Researcher: The target is the ribonuclease VapC from Actinomycetota, a family best known as the toxins of toxin-antitoxin pairs. Its site poses a mixed problem: oily side chains (Val6, Phe11, Met14, Met29, Ile33, Leu39) lie close to charged ones (Arg15, Arg26, Glu61). A binder has to satisfy both. The binder here is a nanobody, and each chain is numbered sequentially.

Target sequence: MRRVFVDTGAFVAMRNRAEIEHLAARRTMGALIEAGVGLFTSNYVVAETYTALLVRAGRGEAVAWGTAFRAGRALELVRVDERVEDEAWSIIVAHQDKAWSYVDATSFALMEREGTDEAFAFDRDFTQRGLRVHPRASS
Starting nanobody: EVQLVESGGGLVQAGGSLRLSCAASGSISNINVMGWYRQAPGKQRVVVASISSGGRILYSNSVKGRFTISRDNAKNTVYLQMNSLKPEDTAVYYCWLALSVFFDYWGQGTQVTVSS

Modelled complex:
């Protein structure tokens, strides 16, 4: 089964109607569901998403998102452990010309360990990493 | 598409009770979690209680021991029994459900007013 990593920007775009990418995110999620892919994310992305929703959409939306996440198993959570953190740091040090966040680097390391190159993301860092990003860059 | 219809709100004296109901209809597969949120004038919407499909129940500290959430899976309906009501419970109460972390729905809200 194809596995697609879900980044912070995708969660935020899906949940906050004020996001410019909201409609694109909804269409992308529809396509991923139709394709029958497995969706997963990391505990670092969960923490970042809650904070992003709290700031950009308000406490009610952030708590609602977190409540849905903790209530179900519709999305697989893969935990960033010390080995993934070490690999993420190596990625950061090796790419002097990039301004990748620590969370993005852990996502890249986790995806490599999980054997996938597909992500649901809006952050340019994923494209810069050479990953297959949904939605695809088109006009 | 999912529609949520709340009922059971109204005016009650402090110390009284109300029971809210919320029925979900439309294109419903599996409901991951249902819950109640409330919004007092000039404040942000906050969680009151939630109940997952697996039966896990959470309450805010301000209502714990006074409010009871339950659900009827056959009717896709969630209930909130509100006892020992206080003036600070006055708010618009919103039904909420999530099918997943990606898809959730809100009701239109029902007014609860607790007079002192």
């Amino acid at each position: 089964m194809r596995r697609v990593f879900v980044d912070t920007g995708a969660f935020v775009a899906m949940r906050n109607r004020a996001e410019i990418e909201h409609l694109a995110a909804r269409r992308t999620m529809g396509a991923l569901i139709e394709a029958g892919v497995g969706l997963f994310t990391s505990n670092y992305v969960v923490a970042e998403t809650y904070t992003a929703l709290l700031v950009r959409a308000g406490r009610g939306e952030a708590v609602a998102w977190g409540t849905a996440f903790r209530a179900g198993r519709a999305l697989e959570l893969v935990r960033v452990d010390e080995r993934v953190e070490d690999e993420a740091w190596s990625i950061i040090v090796a790419h002097q010309d990039k301004a990748w966040s620590y969370v993005d680097a852990t996502s890249f390391a986790l995806m490599e360990r999980e054997g996938t190159d597909e992500a649901f993301a809006f952050d340019r860092d994923f494209t810069q990493r050479g990953l297959r990003v949904h939605p695809r860059a088109s006009s | 598409e999912v529609q949520l219809v709340e009922s059971g709100g109204g005016l009650v004296q402090a110390g009284g009770s109300l029971r809210l109901s919320c029925a979900a209809s439309g294109s419903i597969s599996n409901i991951n979690v249902m819950g109640w949120y409330r919004q007092a004038p000039g404040k942000q919407r906050v969680v009151v209680a939630s109940i997952s499909s697996g039966g896990r129940i959470l309450y805010s500290n301000s209502v714990k021991g006074r409010f009871t959430i339950s659900r009827d899976n056959a009717k896709n309906t969630v209930y909130l029994q509100m006892n020992s009501l206080k003036p600070e419970d006055t708010a618009v109460y919103y039904c909420w459900l999530a099918l997943s972390v990606f898809f959730d729905y809100w009701g239109q809200g029902t007014q609860v007013t607790v007079s002192s």

Modeller: Everything I report is computed. The structures are models, and a prediction model's score for the interface, not a laboratory assay, decides whether an edit counts as stronger or weaker.

Researcher: The first step concerns CDR3, where the binder's Phe102 sits among the target's Val6, Phe11, Met14, Met29 and Leu39. Pick the right word for the variant with aspartate in place of Phe102: stronger or weaker binding?

Modeller: Weaker, by a large predicted margin, so the starting design remains the best design so far. The model finds no reliable placement for Asp102. Probably a charged side chain is a poor substitute for an aromatic ring among oily neighbours.

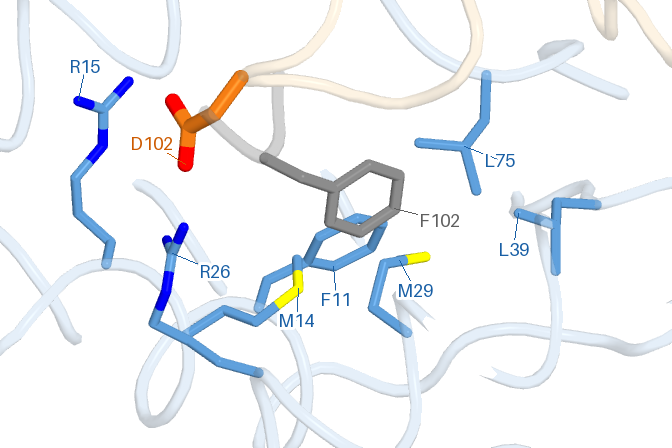
Aspartate in place of Phe102, near the target's Phe11, Met14, Met29 and Leu39; old side chain gray, new one orange, target residues blue. Here and below, any dashes link polar atoms that lie close in one sampled model; only those that persist from model to model count as bonds in the text.

Researcher: The next step pairs two edits: aspartate in place of Arg56 in CDR2, and aspartate in place of Phe103 in CDR3. Arg56 lies near the target's Arg70, a like charge, while Phe103 rests against Met14, Met29 and Ile33. Weaker or stronger?

Modeller: Weaker, as predicted, and neither edit is kept. Asp103 gains a salt bridge with the target's Arg26, and Asp56 has only a marginal contact with Arg73. Meanwhile the neighbouring Phe102 loses Val6 and Leu39. Perhaps the new salt bridge doesn't repay the lost oily contact, but the two edits can't be separated.

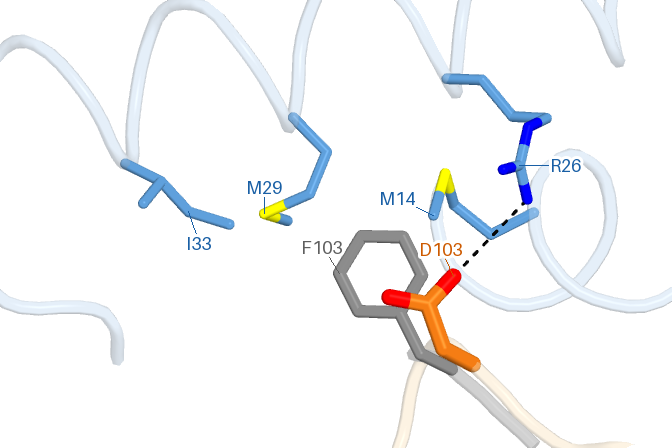
Aspartate in place of Phe103, with the target's Met14, Arg26, Met29 and Ile33.

Researcher: Back to Phe102 and its oily surroundings. Is arginine in place of Phe102 likely to hurt the interaction with the target?

Modeller: Yes, it is predicted to hurt it badly, and the edit is dropped. Arg102 has no trustworthy position in the model. Aspartate failed here with the opposite charge, so the likely trouble is charge of either sign in an oily setting.

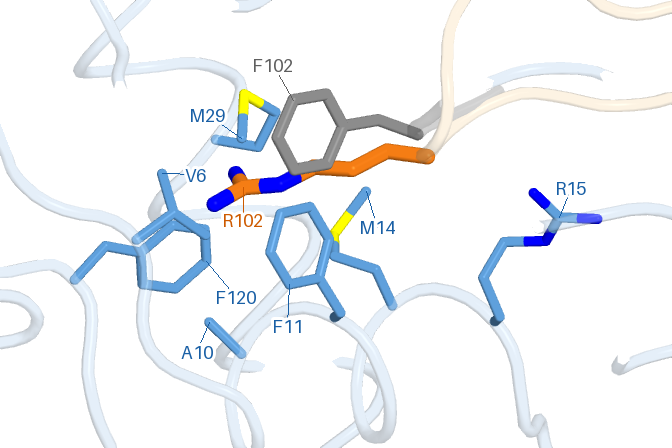
Arginine in place of Phe102, laid onto the earlier design's pose, near the target's Val6, Phe11, Met14 and Met29.

Researcher: What about a small, uncharged residue at the same place: serine in place of Phe102? Stronger or weaker?

Modeller: Weaker again, with a large predicted loss, so Phe102 stays. Ser102 isn't placed with confidence either. Serine is small and polar, and probably can't replace the ring's oily surface.

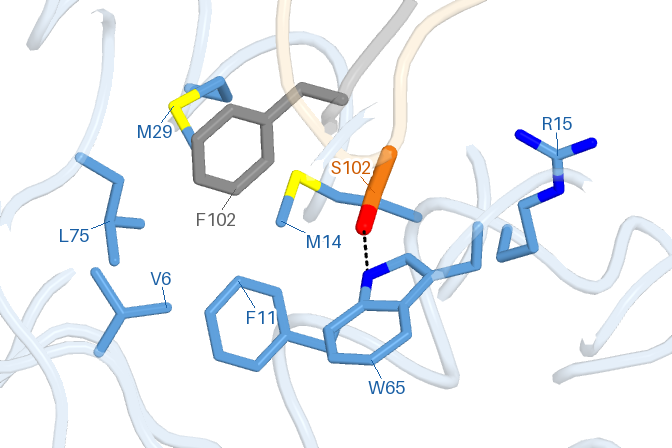
Serine in place of Phe102, near the target's Val6, Phe11, Met14 and Met29.

Researcher: One residue earlier, Val101 touches the target's Phe11, Ala68 and Phe69, and its backbone hydrogen-bonds to Arg15. Weaker or stronger: the binder with phenylalanine in place of Val101?

Modeller: Far weaker, according to the prediction, and Val101 is retained. The model can't place Phe101 confidently. The larger side chain may simply not fit.

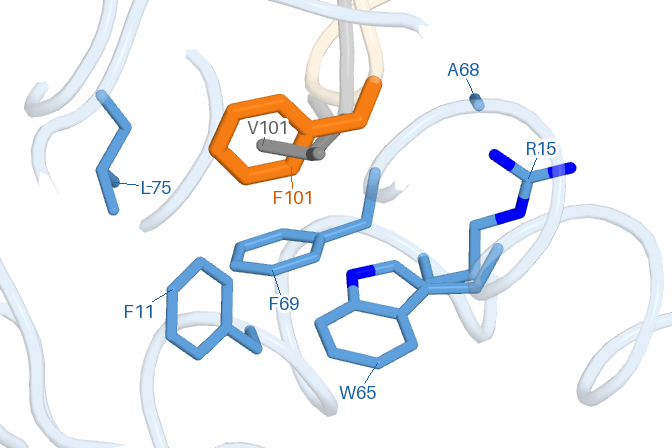
Phenylalanine in place of Val101, near the target's Phe11, Arg15, Ala68 and Phe69.

Researcher: Then the opposite change in size, alanine in place of Val101. Is that likely to hurt the interaction?

Modeller: No, it should actually help: the predicted gain is plain, and Ala101 is carried forward. Its backbone now hydrogen-bonds to both Arg15 and Trp65 of the target, and its side chain still meets Phe69. Elsewhere Tyr37 and Arg45 gain contacts with Gly60, while Asn32 loses a hydrogen bond to the backbone of Gly72. A smaller side chain probably lets the loop sit closer.

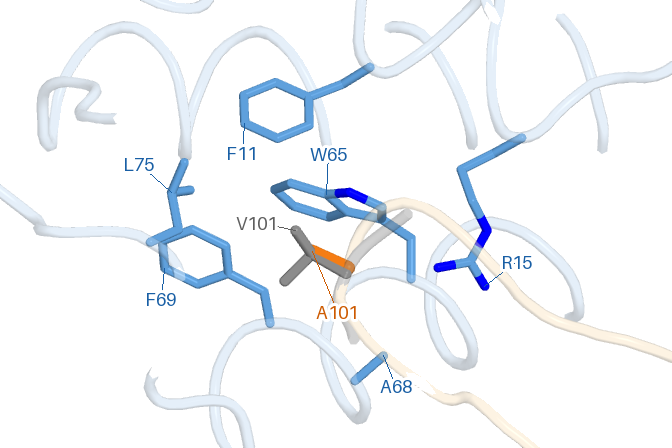
Alanine in place of Val101, near the target's Phe11, Arg15, Trp65 and Phe69.

Researcher: The binder's Asp104 forms a salt bridge with the target's Arg15, though Glu61, a like charge, is also close. Pick the word for glutamate in place of Asp104: stronger or weaker?

Modeller: Weaker, and the predicted drop is large, so Asp104 stays. Glu104 keeps the salt bridge and the proximity to Glu61, but Ala101 loses both backbone hydrogen bonds. The charge is unchanged, so the extra length is the likely problem.

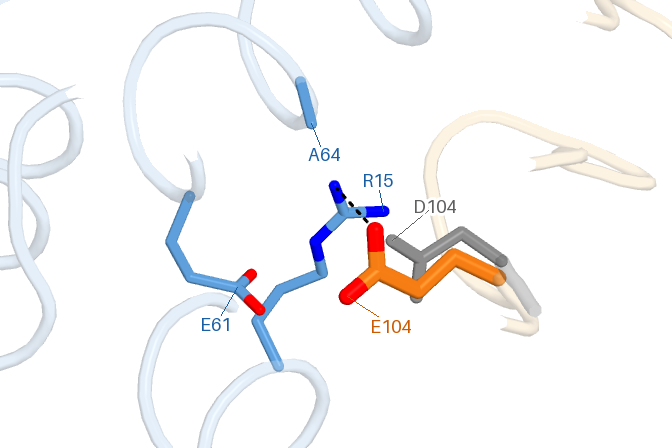
Glutamate in place of Asp104, with the target's Arg15, Glu61 and Ala64.

Researcher: This step has two edits in CDR3: serine in place of Ala101, which has the backbone bonds to Arg15 and Trp65 and touches Phe69, and histidine in place of Tyr105, which hardly meets Arg26. Weaker or stronger?

Modeller: Much weaker, by prediction, and both edits are set aside. Neither new residue has a dependable position. Serine adds a polar group beside aromatic residues, which may matter, but histidine's share is unknown.

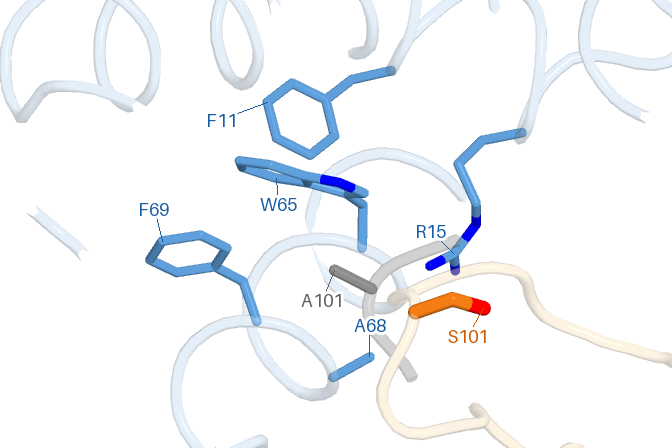
Serine in place of Ala101, laid onto the earlier design's pose, near the target's Phe11, Arg15, Trp65 and Phe69.

Researcher: Two more together: threonine in place of Ser52 in CDR2, which lies at the edge of Ala71, and aspartate in place of Ser100 in CDR3, which is only marginally in contact with Arg15 and Ala68. Are they likely to hurt the interaction?

Modeller: No, they should help. The pair is predicted to bind more strongly, and both edits join the best design so far. Thr52 still has only a slight contact with Ala71. The backbones of Asp100 and Phe102 now hydrogen-bond to Arg15, and Ala101 reaches Phe11. A negative charge in the neighbourhood of Arg15 may help, but the pair can't be split.

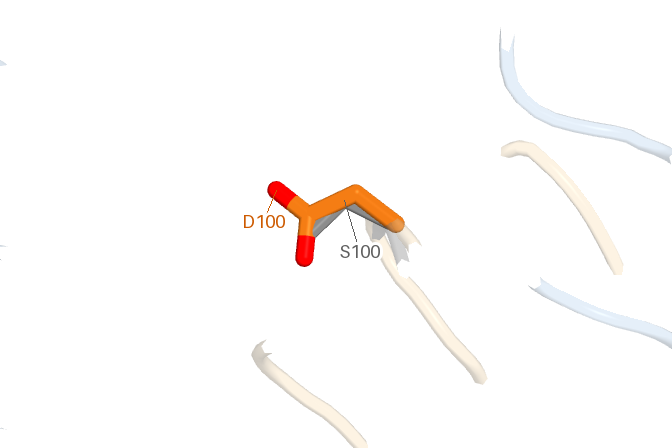
Aspartate in place of Ser100, with no target residue close enough to be drawn.

Researcher: Asp104 again, with its salt bridge to Arg15. Would tryptophan in place of Asp104 be stronger or weaker?

Modeller: Weaker, with a large predicted loss; Asp104 remains. Trp104 covers more of the target, touching Arg15, Ala64, Trp65 and Ala68, but the salt bridge is gone. Val33 loses Ala68 and Ala71, and Asp100 its backbone bond to Arg15. The added surface probably doesn't make up for the missing charge.

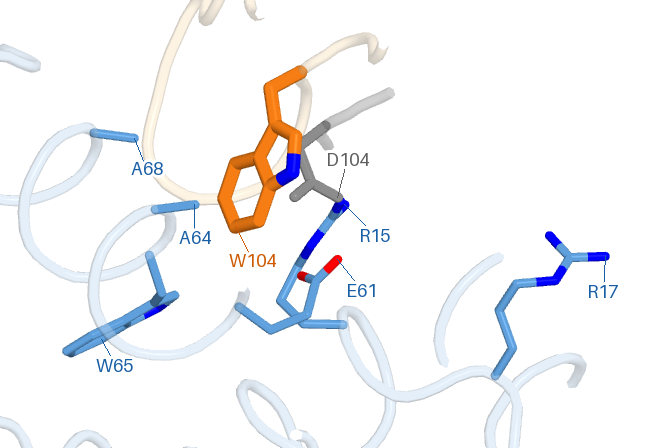
Tryptophan in place of Asp104, near the target's Arg15, Ala64, Trp65 and Ala68.

Researcher: Phe103 now meets the target's Met14, Arg26, Met29 and Ile33. Weaker or stronger: the binder with tryptophan in place of Phe103?

Modeller: Weaker, the model predicts, though not drastically, and Phe103 is kept. Trp103 still touches Met14, Arg26 and Met29 but loses Ile33. The larger ring system may fit less well.

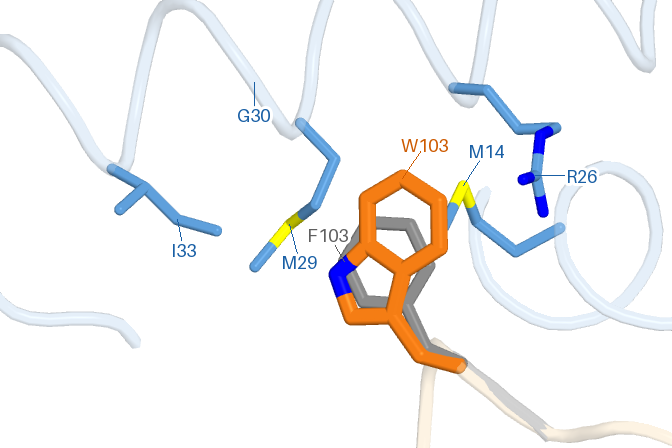
Tryptophan in place of Phe103, near the target's Met14, Arg26, Met29 and Ile33.

Researcher: Is phenylalanine in place of Asp104, the partner of Arg15, likely to hurt the interaction?

Modeller: Yes, severely, if the prediction holds, so this edit goes no further. Phe104 lies against Arg15, Ala64, Trp65 and Ala68, much as tryptophan did. Losing the charge opposite Arg15 is again the likely cost. Gln44 also loses its hydrogen bond to the backbone of Arg59.

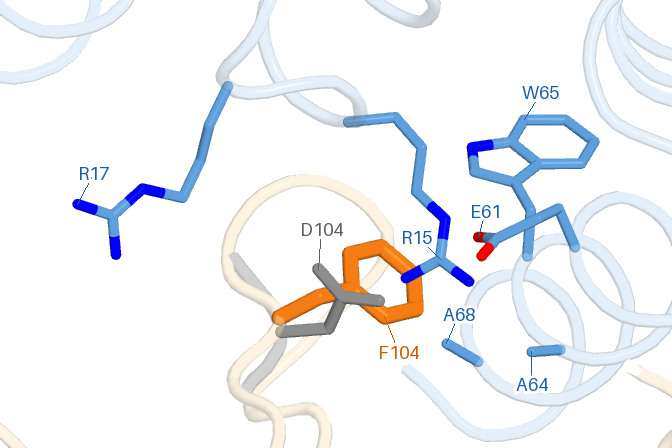
Phenylalanine in place of Asp104, near the target's Arg15, Ala64, Trp65 and Ala68.

Researcher: In CDR3, Trp96 lies over the target's Ala64, Thr67 and Ala68. Pick the word for glutamate in place of Trp96: stronger or weaker?

Modeller: Stronger, by a plain predicted margin, and Glu96 is carried forward. It touches only Ala64. Asn32 now hydrogen-bonds to the backbone of Ala71, Val33 trades Ala71 for Thr67, and Thr52 settles against Ala71. Phe102 loses its backbone bond to Arg15. These mixed changes don't clearly explain the gain.

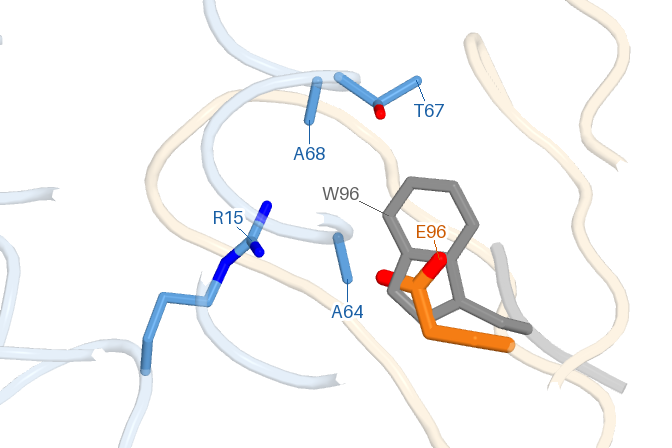
Glutamate in place of Trp96, near the target's Arg15, Ala64, Thr67 and Ala68.

Researcher: Next, leucine in place of Phe102, which now also reaches the target's Leu75, together with glycine in place of Asp104, still paired with Arg15. Weaker or stronger?

Modeller: Far weaker, as modelled, and neither edit is adopted. Neither residue gets a confident position. Glycine removes the charge facing Arg15, which probably costs something, but leucine's effect can't be isolated.

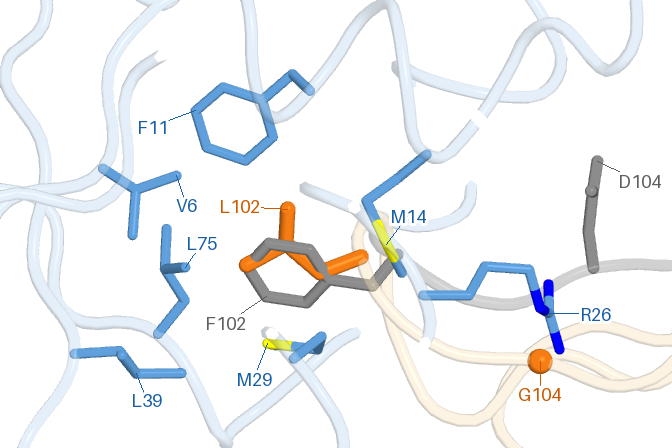
Leucine in place of Phe102 and glycine in place of Asp104, near the target's Phe11, Met14, Met29 and Leu39.

Researcher: A closer relative, then: tyrosine in place of Phe102, with the same oily neighbours. Is it likely to hurt?

Modeller: Yes, the prediction is weaker binding, though the loss is smaller than with aspartate, arginine or serine. Phe102 stays. Tyr102 keeps Val6, Phe11, Met29, Leu39 and Leu75, gains a backbone bond to Arg15, and loses Met14. The added hydroxyl is probably unwelcome among oily side chains.

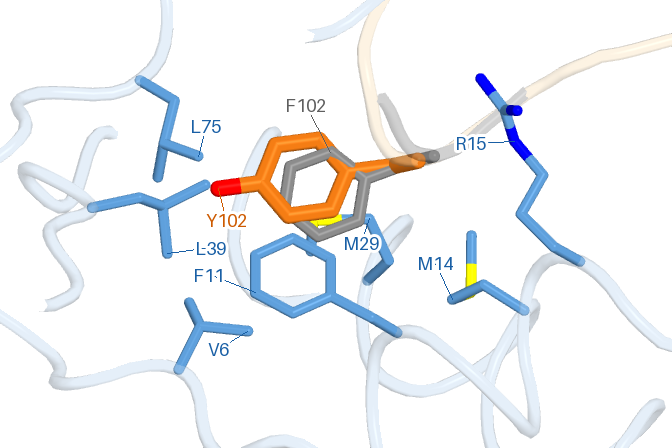
Tyrosine in place of Phe102, near the target's Val6, Phe11, Met14, Met29 and Leu75.

Researcher: This step combines proline in place of Arg56, which has no steady contact with the target, and glutamate in place of Asp104, which holds Arg15. Stronger or weaker?

Modeller: Weaker, by a large predicted margin, and both edits are rejected. Pro56 makes no steady contact. Glu104 keeps its salt bridge, and Glu96 forms another with Arg15, but Asn32 and Asp100 lose hydrogen bonds. Glutamate's extra length may be to blame, as it was alone in an earlier background, though proline's part is unresolved.

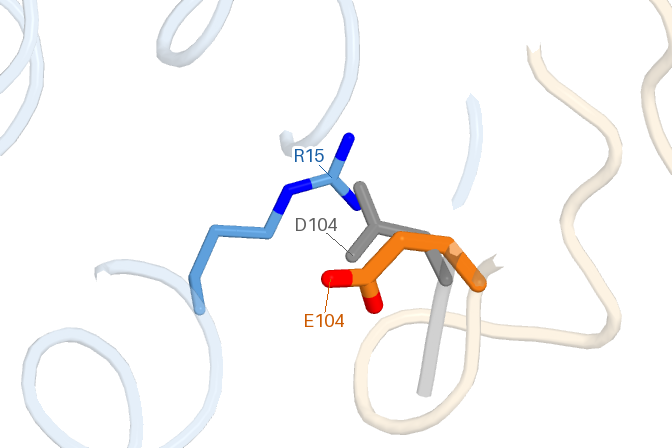
Glutamate in place of Asp104, with the target's Arg15.

Researcher: Now aspartate in place of Ala101, which touches the target's Phe11, Trp65 and Phe69 and has backbone bonds to Arg15 and Trp65, plus leucine in place of Phe103, set against Met14, Met29 and Ile33. Weaker or stronger?

Modeller: Much weaker, the model predicts, and neither edit is kept. Asp101 shifts to Ile33 and loses its backbone bonds, while Leu103 touches only Arg26. A charge replacing a small oily residue is a plausible cause, but leucine may contribute too.

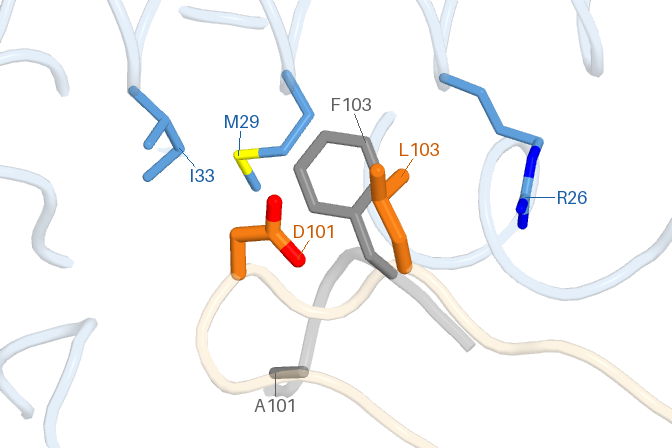
Aspartate in place of Ala101 and leucine in place of Phe103, near the target's Arg26, Met29 and Ile33, with the old binder laid onto the new pose.

Researcher: Which design is best overall, and what does it contain?

Modeller: It carries threonine at 52, glutamate at 96, aspartate at 100 and alanine at 101, and is predicted to bind far more strongly than the start.

Final nanobody: EVQLVESGGGLVQAGGSLRLSCAASGSISNINVMGWYRQAPGKQRVVVASITSGGRILYSNSVKGRFTISRDNAKNTVYLQMNSLKPEDTAVYYCELALDAFFDYWGQGTQVTVSS

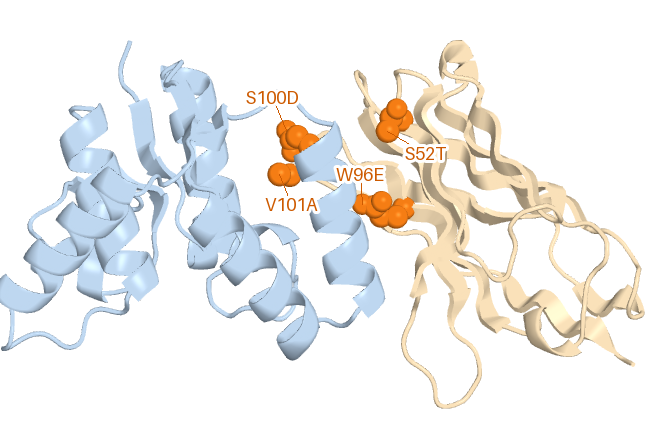
The whole final complex, target pale blue and binder pale orange, with the side chains that differ from the start as orange spheres.

Researcher: So what does this target want from a binder?

Modeller: The predictions favor an oily, aromatic anchor at 102, set among Val6, Phe11, Met14, Met29, Leu39 and Leu75. Phenylalanine is best there; charge and small polar groups are to be avoided, and even tyrosine costs something. Position 103 also favors phenylalanine, against Met14, Met29 and Ile33. Tryptophan is worse, while aspartate and leucine were tried only alongside other edits.

Position 101 wants a small, oily side chain: alanine beats valine, and phenylalanine fares badly. Serine and aspartate also did poorly, but in pairs. Position 104 wants aspartate itself, facing Arg15. Aromatic residues lose the charge, and glutamate keeps it yet still does much worse.

Glutamate is favored over tryptophan at 96, for reasons the contacts leave open. Threonine at 52 and aspartate at 100 are favored only as a pair. In short, keep the oily anchor oily, the loop beside it small, and the negative charge opposite Arg15 short.